Target, endoribonuclease YbeY from a Candidatus Moranbacteria bacterium: MRVSLSLASAKLPAGVSETFLRSIIRRTCQEAFPKLFQESGRGVELEVAFVSDSRIAKLNHEYRGKEKPTDVLSFGEFEERGQVAKATAKTLTLGTLILSLPFIRRSAREDGVSWEREFVFVFSHGVLHLLGFDHEERMFAIQDMVTDHFAPLKKQK

Starting design, a 63-residue minibinder: MRKEIRERIRAILREIKEENPGISDEDLLLIFVRLIKIFYLEYGVLPYNIYQRDGSPPKFQPV

A model of the two together, with the target as the first chain:
């Protein structure tokens, strides 16, 4: 499965490789739509940006009237997963993810998990929204499977 | 219409970046977000499904 990843806003943070990002995206897509991404050889393209707390809060304010940081903002081209399932393009343009690593690191500390586990949890969540998922049991099940695959609990290194 | 608007936004951002090679990626992101808002005010249609994780993810609700 081909993943065309564009890094829109910054150099990659320490501990985050482009290969790691592509692996998470690939696994998430393949779990969500195995016929589309495992069997048919379809690919995806998306944009990822890493920004500060203050920048993501400013971006969040534009649409919600709240100037608060968040871990992720997604700008998806698909409204619902049925649109993804019916897509005919060889490469699906998913949209843009904007993430705050400082927020993710704080959330990991508060939840008592590694920052890598919290990162995979947040990043796969964003990818699922770009694939047209809303908050539903299947979305959470896929997110958990992907997170456990890349950063299982009780692993430190 | 949503696809056409998305294509127009991408073309505008590409032109801005080509004409301003020193522009920061963060400024391009802000322009992207503002273009979405401008087109929403003009056509009444969001060209992207916008989502955040904390709390219930909102469906876009202009205030």
């Amino acid at each position: 499965m081909r993943v065309s990843l564009s890094l829109a806003s910054a150099k990659l943070p320490a501990g985050v490789s482009e290969t790691f990002l592509r692996s998470i995206i690939r696994r998430t897509c393949q779990e969500a739509f195995p016929k589309l991404f495992q069997e048919s050889g379809r690919g995806v393209e998306l944009e990822v940006a890493f920004v500060s707390d203050s920048r993501i809060a400013k971006l969040n304010h534009e649409y919600r009237g709240k100037e608060k940081p968040t871990d992720v903002l997604s700008f998806g081209e698909f409204e619902e997963r049925g649109q993804v399932a019916k897509a005919t393009a060889k490469t699906l343009t998913l949209g843009t993810l904007i993430l705050s690593l400082p927020f993710i690191r704080r959330s990991a500390r508060e939840d008592g998990v590694s920052w890598e586990r919290e990162f995979v949890f947040v990043f796969s969540h964003g990818v699922l929204h770009l694939l047209g998922f809303d908050h539903e049991e299947r979305m959470f099940a896929i997110q958990d499977m992907v997170t456990d695959h890349f950063a299982p609990l009780k692993k430190q290194k | 219409m949503r696809k056409e608007i998305r294509e127009r936004i991408r073309a505008i951002l590409r032109e801005i970046k080509e004409e301003n090679p020193g522009i920061s990626d963060e400024d391009l992101l802000l322009i992207f977000v503002r273009l979405i808002k401008i087109f929403y005010l003009e056509y009444g249609v969001l060209p992207y499904n916008i989502y955040q994780r904390d709390g219930s993810p909102p469906k876009f609700q202009p205030v």

The site on the target combined a hydrophobic patch around L59, Y63 and F75, an exposed stretch of backbone from S74 to G76, and a charged rim that included R55, E62, R64, E77 and E79. The starting binder laid its second helix across the patch, paired a short strand with the exposed backbone, and reached the acidic E77 and E79 from its first helix. Every structure and binding outcome described here was computed, and none was measured.

Carrying V to R at position 33, the first candidate was predicted to bind far worse than the starting design, which remained the parent sequence. V33, on the second helix, had nestled among target L59, E62, Y63 and F75. No reliable complex emerged with arginine, probably because a long, charged side chain suited this largely hydrophobic spot poorly.

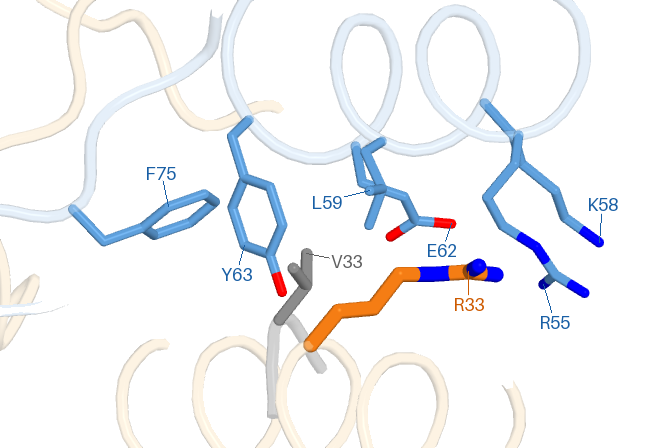
V to R at position 33 among target L59, E62, Y63 and F75, with the old side chain gray, the new one orange and target residues blue. The close-ups each come from a single predicted structure, whose polar contacts are dashed; only those that persist from model to model count as bonds in the text.

In terms of predicted binding, R to W at position 53 with Q to W at position 61 was a step backward. The binder's loop residue R53 had lain against target F121 and H125 and formed salt bridges with D71 and E118, which tryptophan cannot do. Binder Q61 had no stable contact to lose, making position 53 the likelier cause, although the candidate's placement was too uncertain to confirm this.

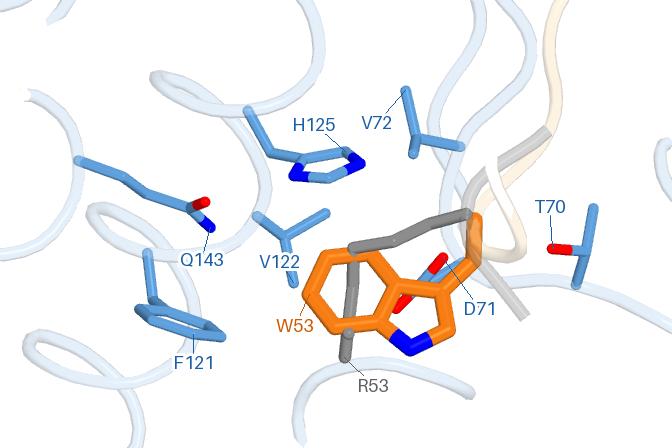
R to W at position 53, near target D71, F121 and H125.

Against the parent sequence, R to H at position 6, V to M at position 33 and Q to R at position 52 were predicted to leave a poorer binder. No dependable pose was found. Histidine may have forfeited the salt bridge to target E77, methionine may have crowded the hydrophobic patch, and arginine put a positive charge where glutamine had hydrogen-bonded to target N60 and touched R64.

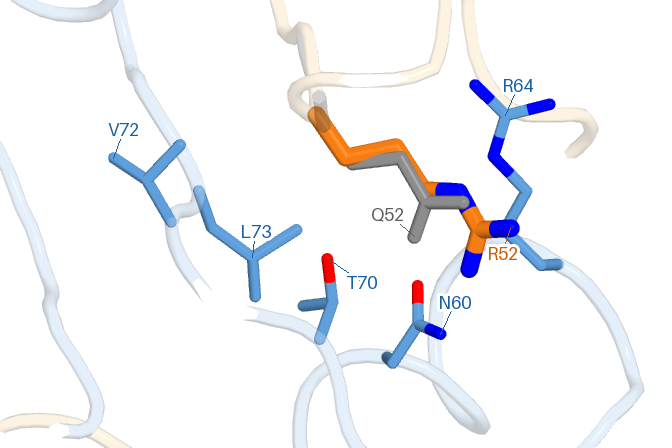
Q to R at position 52, near target N60 and R64.

With I to P at position 36, Q to D at position 52 and P to V at position 58, the binder was expected to bind much like the parent sequence, which was retained. Proline still touched target Y63 and F75. Aspartate exchanged the hydrogen bond to target N60 for salt bridges with R64 and K66, and valine also rested on R64. Binder L29 and V33 each lost some packing, perhaps offsetting those gains.

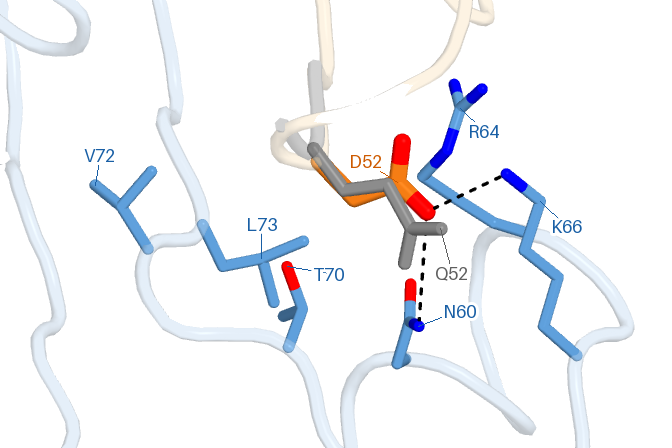
Q to D at position 52, near target N60, R64 and K66.

For binding, L to T at position 29, N to S at position 49 and Q to E at position 61 were a predicted improvement, and the candidate became the parent sequence. Threonine stayed against target I98 and touched V51 in place of A49. Serine preserved the strand pairing with target G76 and added a hydrogen bond to the F78 backbone, while glutamate met G65. Binder D25 and E26 also gained hydrogen bonds to target S9 and S52, respectively, so the smaller residue at 29 may have let the helix settle. No substitution could be credited alone.

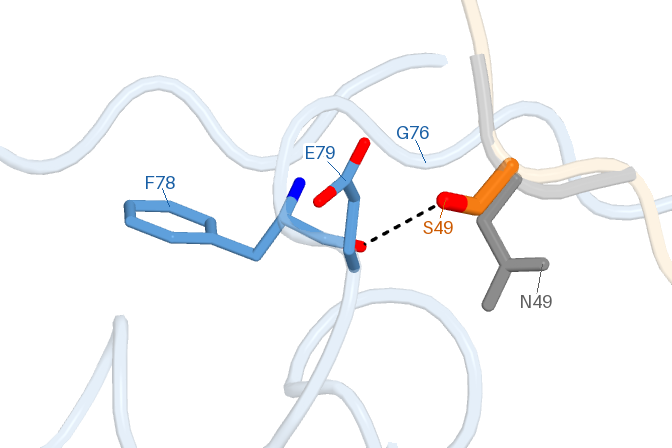
N to S at position 49, beside target G76, F78 and E79.

Relative to this new parent, D to N at position 25, F to L at position 32, I to P at position 50 and F to Q at position 60 were predicted to give a far poorer binder. It could not be placed reliably. Binder D25 had hydrogen-bonded to target S9 and F50, while F32, I50 and F60 had between them covered target Y63 and F75. Shrinking that cover and putting proline into the pairing strand were both plausible causes.

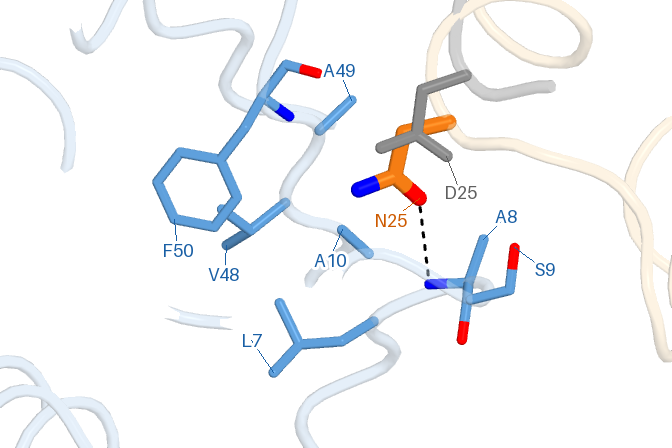
D to N at position 25, near target A8, S9 and F50.

Carrying F to I at position 32 and Y to I at position 48, the binder was predicted to bind far worse than the parent sequence. Both rings had leaned on target F75, with F32 also reaching T96 and Y48 lying along G76 and E77. The complex became uncertain, suggesting that branched aliphatic side chains could not replace one or both flat aromatic surfaces.

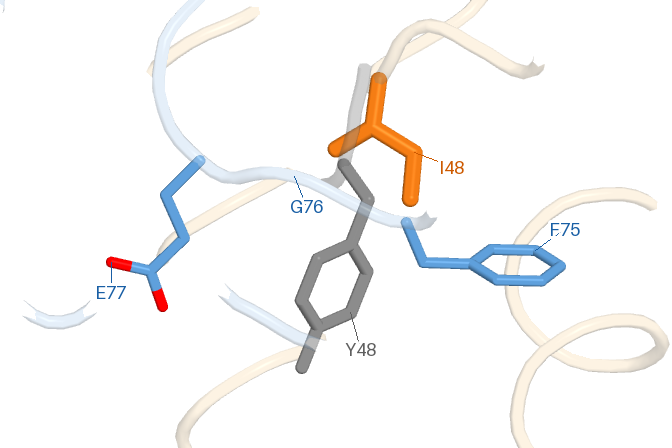
Y to I at position 48, beside target F75, G76 and E77.

In terms of modelled binding, L to P at position 30 with S to K at position 56 was an improvement, and both were carried forward. Proline, early in the second helix, kept contact with target R55 and L59 but left K58. An unfavorable approach between binder R34 and target K58, both positive, also disappeared, which may have helped. The new lysine only grazed target D134.

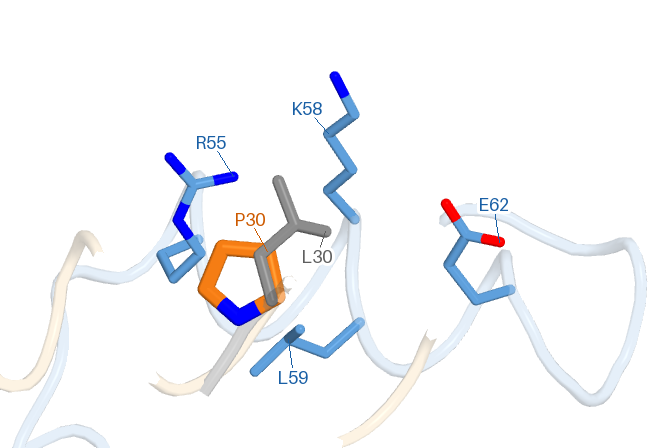
L to P at position 30, near target R55, K58 and L59.

Against the parent sequence, R to K at position 10 was predicted to make a better binder, and it was adopted. Both side chains formed a salt bridge from the first helix to target E77. The gain belonged to this single substitution, but the contacts did not explain it.

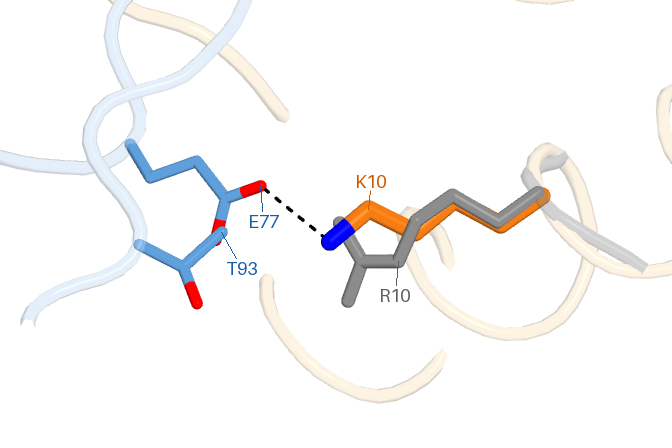
R to K at position 10, near target E77 and T93.

With D to F at position 25, V to R at position 33 and L to I at position 46, the binder was expected to bind far more weakly than its parent. No trustworthy pose remained. Arginine at 33 had already had that effect alone and may have sufficed here. Phenylalanine also lacked the side-chain oxygens with which aspartate could bond to the target F50 backbone, whereas binder L46 had scarcely reached the target.

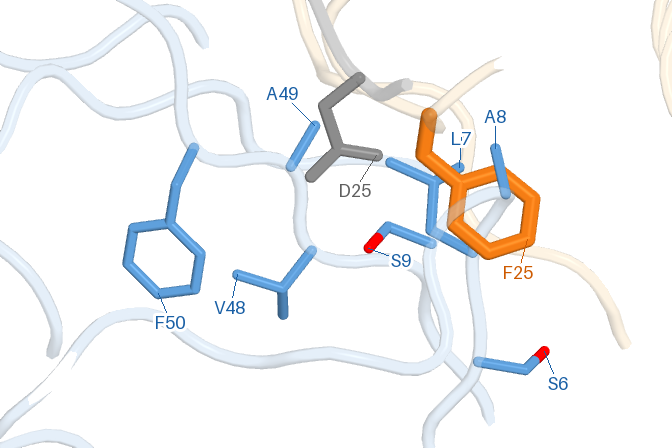
D to F at position 25, laid onto the parent's pose near target S9, A49 and F50.

For predicted binding, P to V at position 57 with K to G at position 59 was neither a gain nor a loss, and the parent sequence stayed. Valine gave this binder loop a new contact with target Y63, which position 59 only brushed before and after. Meanwhile binder Q52 lost its hydrogen bond to target R64 and binder R53 left target F121, so the changes may have cancelled.

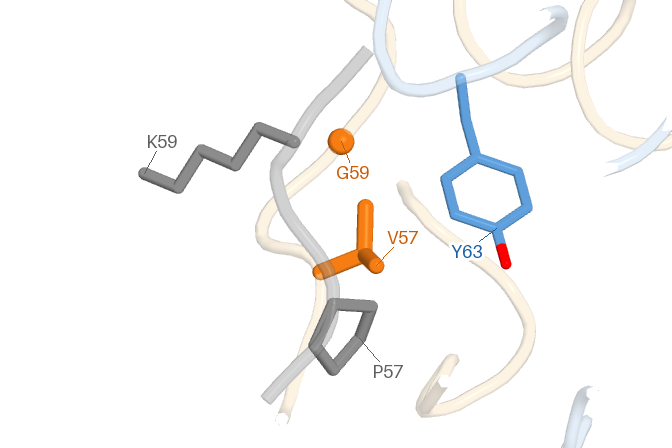
P to V at position 57 and K to G at position 59, near target Y63.

Compared with the parent sequence, P to V at position 30 and R to D at position 34 were predicted to leave a much poorer binder. Valine touched target R55 but no longer L59. Aspartate lost the salt bridge that arginine had made with target E62 and found no other partner. Reversing the charge near an acidic target residue was a likely cause, though it was not tested alone.

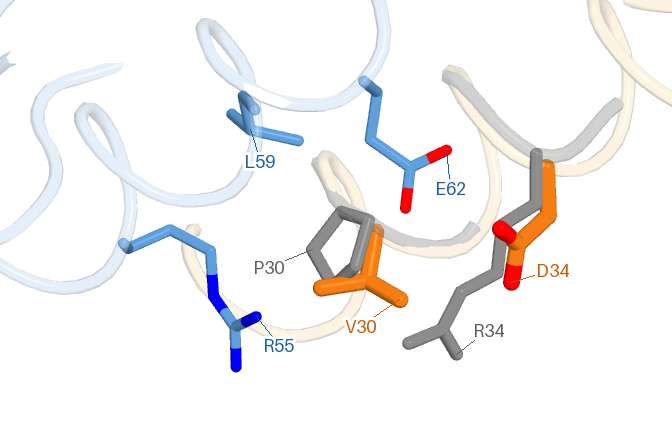
P to V at position 30 and R to D at position 34, near target R55, L59 and E62.

Carrying L to I at position 28, Q to T at position 52, P to V at position 57 and K to G at position 59, the binder was predicted to bind better, and it became the parent sequence. Threonine kept a hydrogen bond to target R64, gave up the one to N60 and packed against L73. Isoleucine drew back from target A8, binder K17 gained a salt bridge with target E47, and valine again met target Y63. Since the substitutions at 57 and 59 had been neutral as a pair, the gain probably depended on position 28, position 52 or both.

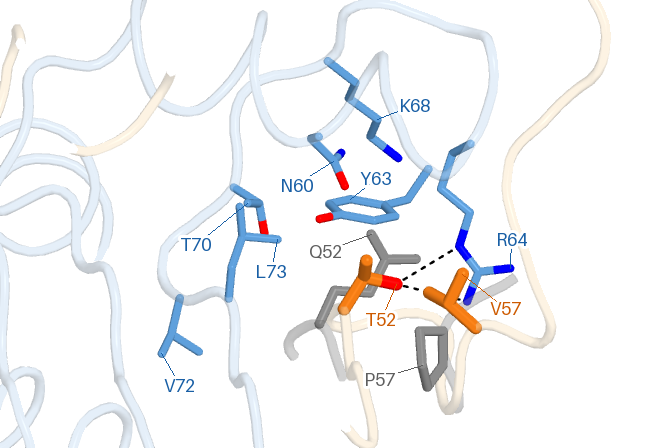
Q to T at position 52 and P to V at position 57, near target N60, Y63, R64 and L73.

In terms of computed binding, I to V at position 31 was neither a gain nor a loss, and it was not kept. Neither residue made a lasting contact with the target, so removing a methyl group from this part of the helix apparently mattered little.

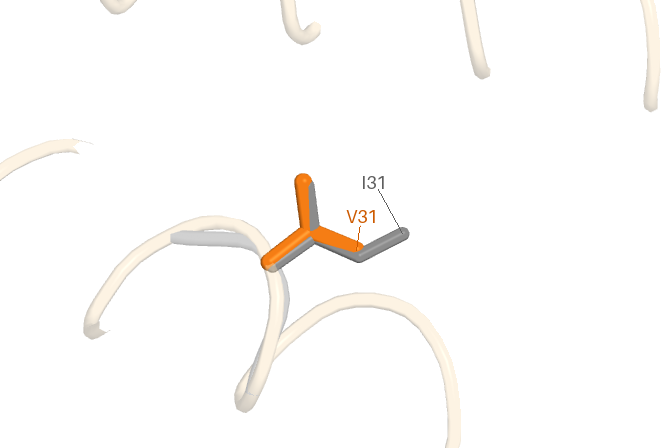
I to V at position 31, with no target residue close enough to be drawn.

Against the parent sequence, R to K at position 6, E to L at position 26 and S to A at position 49 were predicted to yield a far poorer binder. Lysine retained the salt bridge with target E77. Leucine, however, lost glutamate's hydrogen bonds to target S52 and its salt bridge with R55, lying against A8 and S9 instead. Alanine kept the pairing with target G76 but had no hydroxyl for the F78 backbone. These lost polar contacts offered the likeliest explanation.

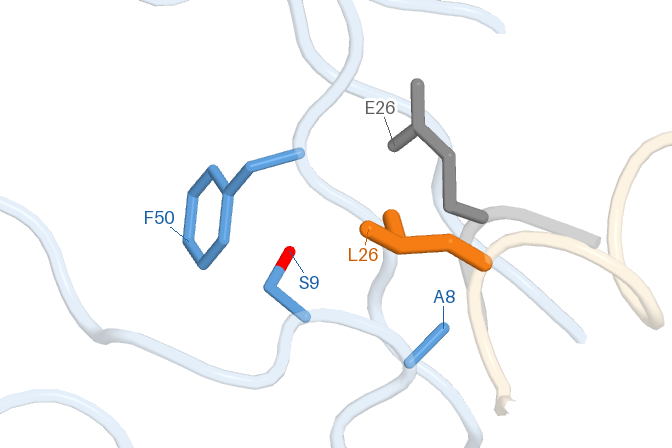
E to L at position 26, with the old binder laid onto the new pose near target A8, S9 and F50.

With D to V at position 25 and E to L at position 61, the binder was expected to bind worse than the parent sequence. Valine packed against target A8, S9 and A49 but lost the hydrogen bonds to the S9 and F50 backbone. Leucine largely withdrew from target R64 and G65, where glutamate had rested. Hydrophobic side chains seemed a poor exchange at one or both of these polar edges.

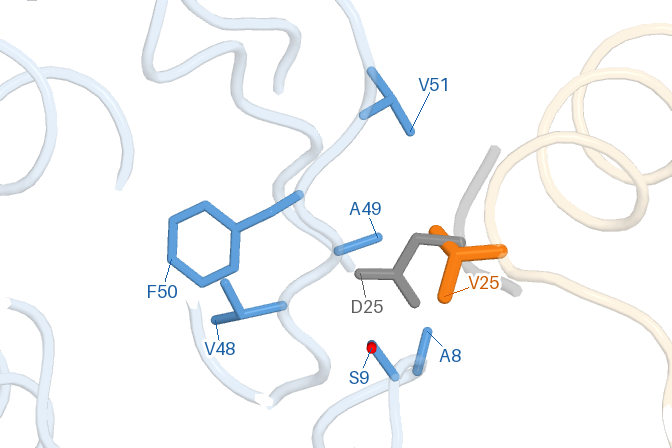
D to V at position 25, near target A8, S9, A49 and F50.

For binding, T to L at position 29, P to L at position 30, T to Q at position 52 and E to P at position 61 were a large predicted step backward. The leucines restored bulk against target L59, but binder D25 lost its bond to the target F50 backbone and binder R34 again approached the like-charged target K58, suggesting a shifted helix. Glutamine gave up the contact with target L73, and proline left R64 and G65.

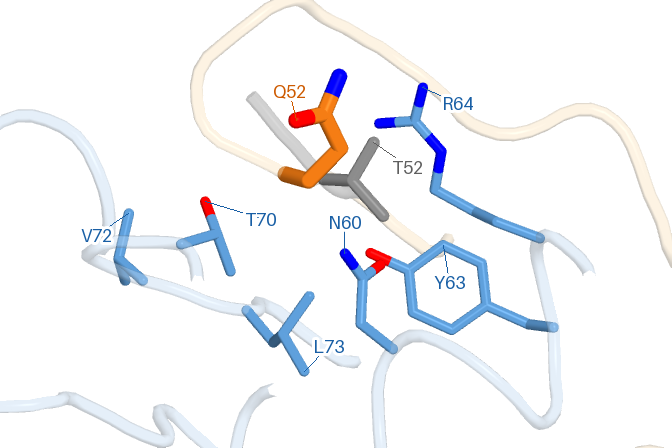
T to Q at position 52, near target N60, R64 and L73.

Relative to the parent sequence, R to Y at position 2, K to E at position 10 and F to T at position 32 were predicted to leave a far poorer binder. No credible complex was obtained. The first two substitutions removed positive partners of target E79 and E77, the second putting a like charge in its place. Threonine removed the ring that had packed on target F75 and T96. Any of these could have contributed.

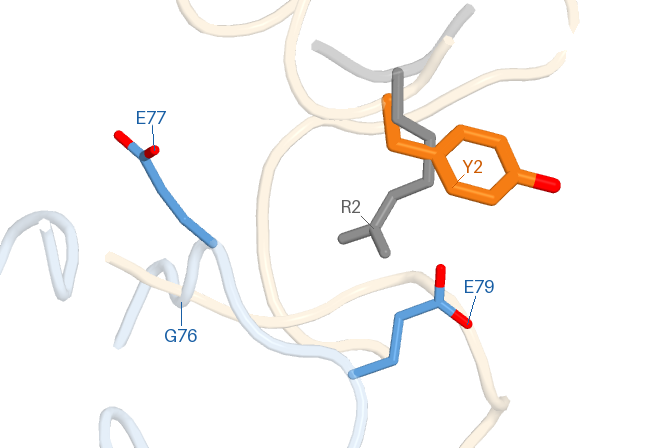
R to Y at position 2, laid onto the parent's pose near target E77 and E79.

Carrying E to P at position 26, D to N at position 54 and G to L at position 55, the binder was predicted to bind far worse than the parent sequence. Proline kept a backbone hydrogen bond to target R55 but lost the salt bridge and the bonds to S52. Position 54 remained peripheral, while leucine packed on target R64 in place of glycine's backbone hydrogen bond. As with leucine at 26, the missing carboxylate was a reasonable suspect.

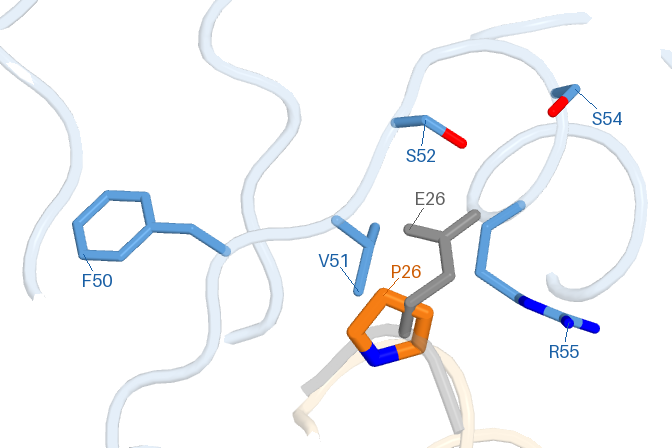
E to P at position 26, near target S52 and R55.

The best design was the thirteenth candidate, which had a confidently modelled interface and was predicted to bind far better than the starting design: MRKEIRERIKAILREIKEENPGISDEDITPIFVRLIKIFYLEYGVLPYSIYTRDGKVPGFEPV

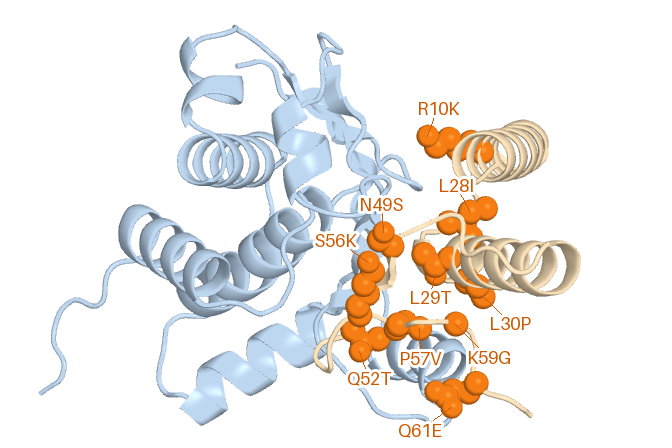
The final complex, with the target pale blue, the binder pale orange and side chains that differ from the start as orange spheres.

Overall, the predictions favored a hydrophobic center on target L59, Y63 and F75, supplied by binder F32, V33, I36, Y48, I50 and F60, with aromatic rings at 32 and 48 and a compact nonpolar residue at 33. They favored strand pairing from binder S49 and Y51 to target G76 and S74, with the serine hydroxyl reaching the F78 backbone. Compact T29, P30 and T52 in the binder each arrived with a predicted gain, although never alone.

Around the rim, the predictions favored complementary polar groups: binder D25 for the target S9 and F50 backbone, binder E26 for target S52 and R55, and binder R53 for target D71. Positive residues at binder positions 2, 6 and 10 suited target E77 and E79, with lysine preferred to arginine at 10, and those at 34 and 37 suited the area around target E62. The clearest thing to avoid was arginine at 33. Replacing the acids at 25 or 26, removing the ring at 32, and putting acids at 10 or 34 also accompanied predicted losses, but only in combination with other substitutions, so those cautions were less certain.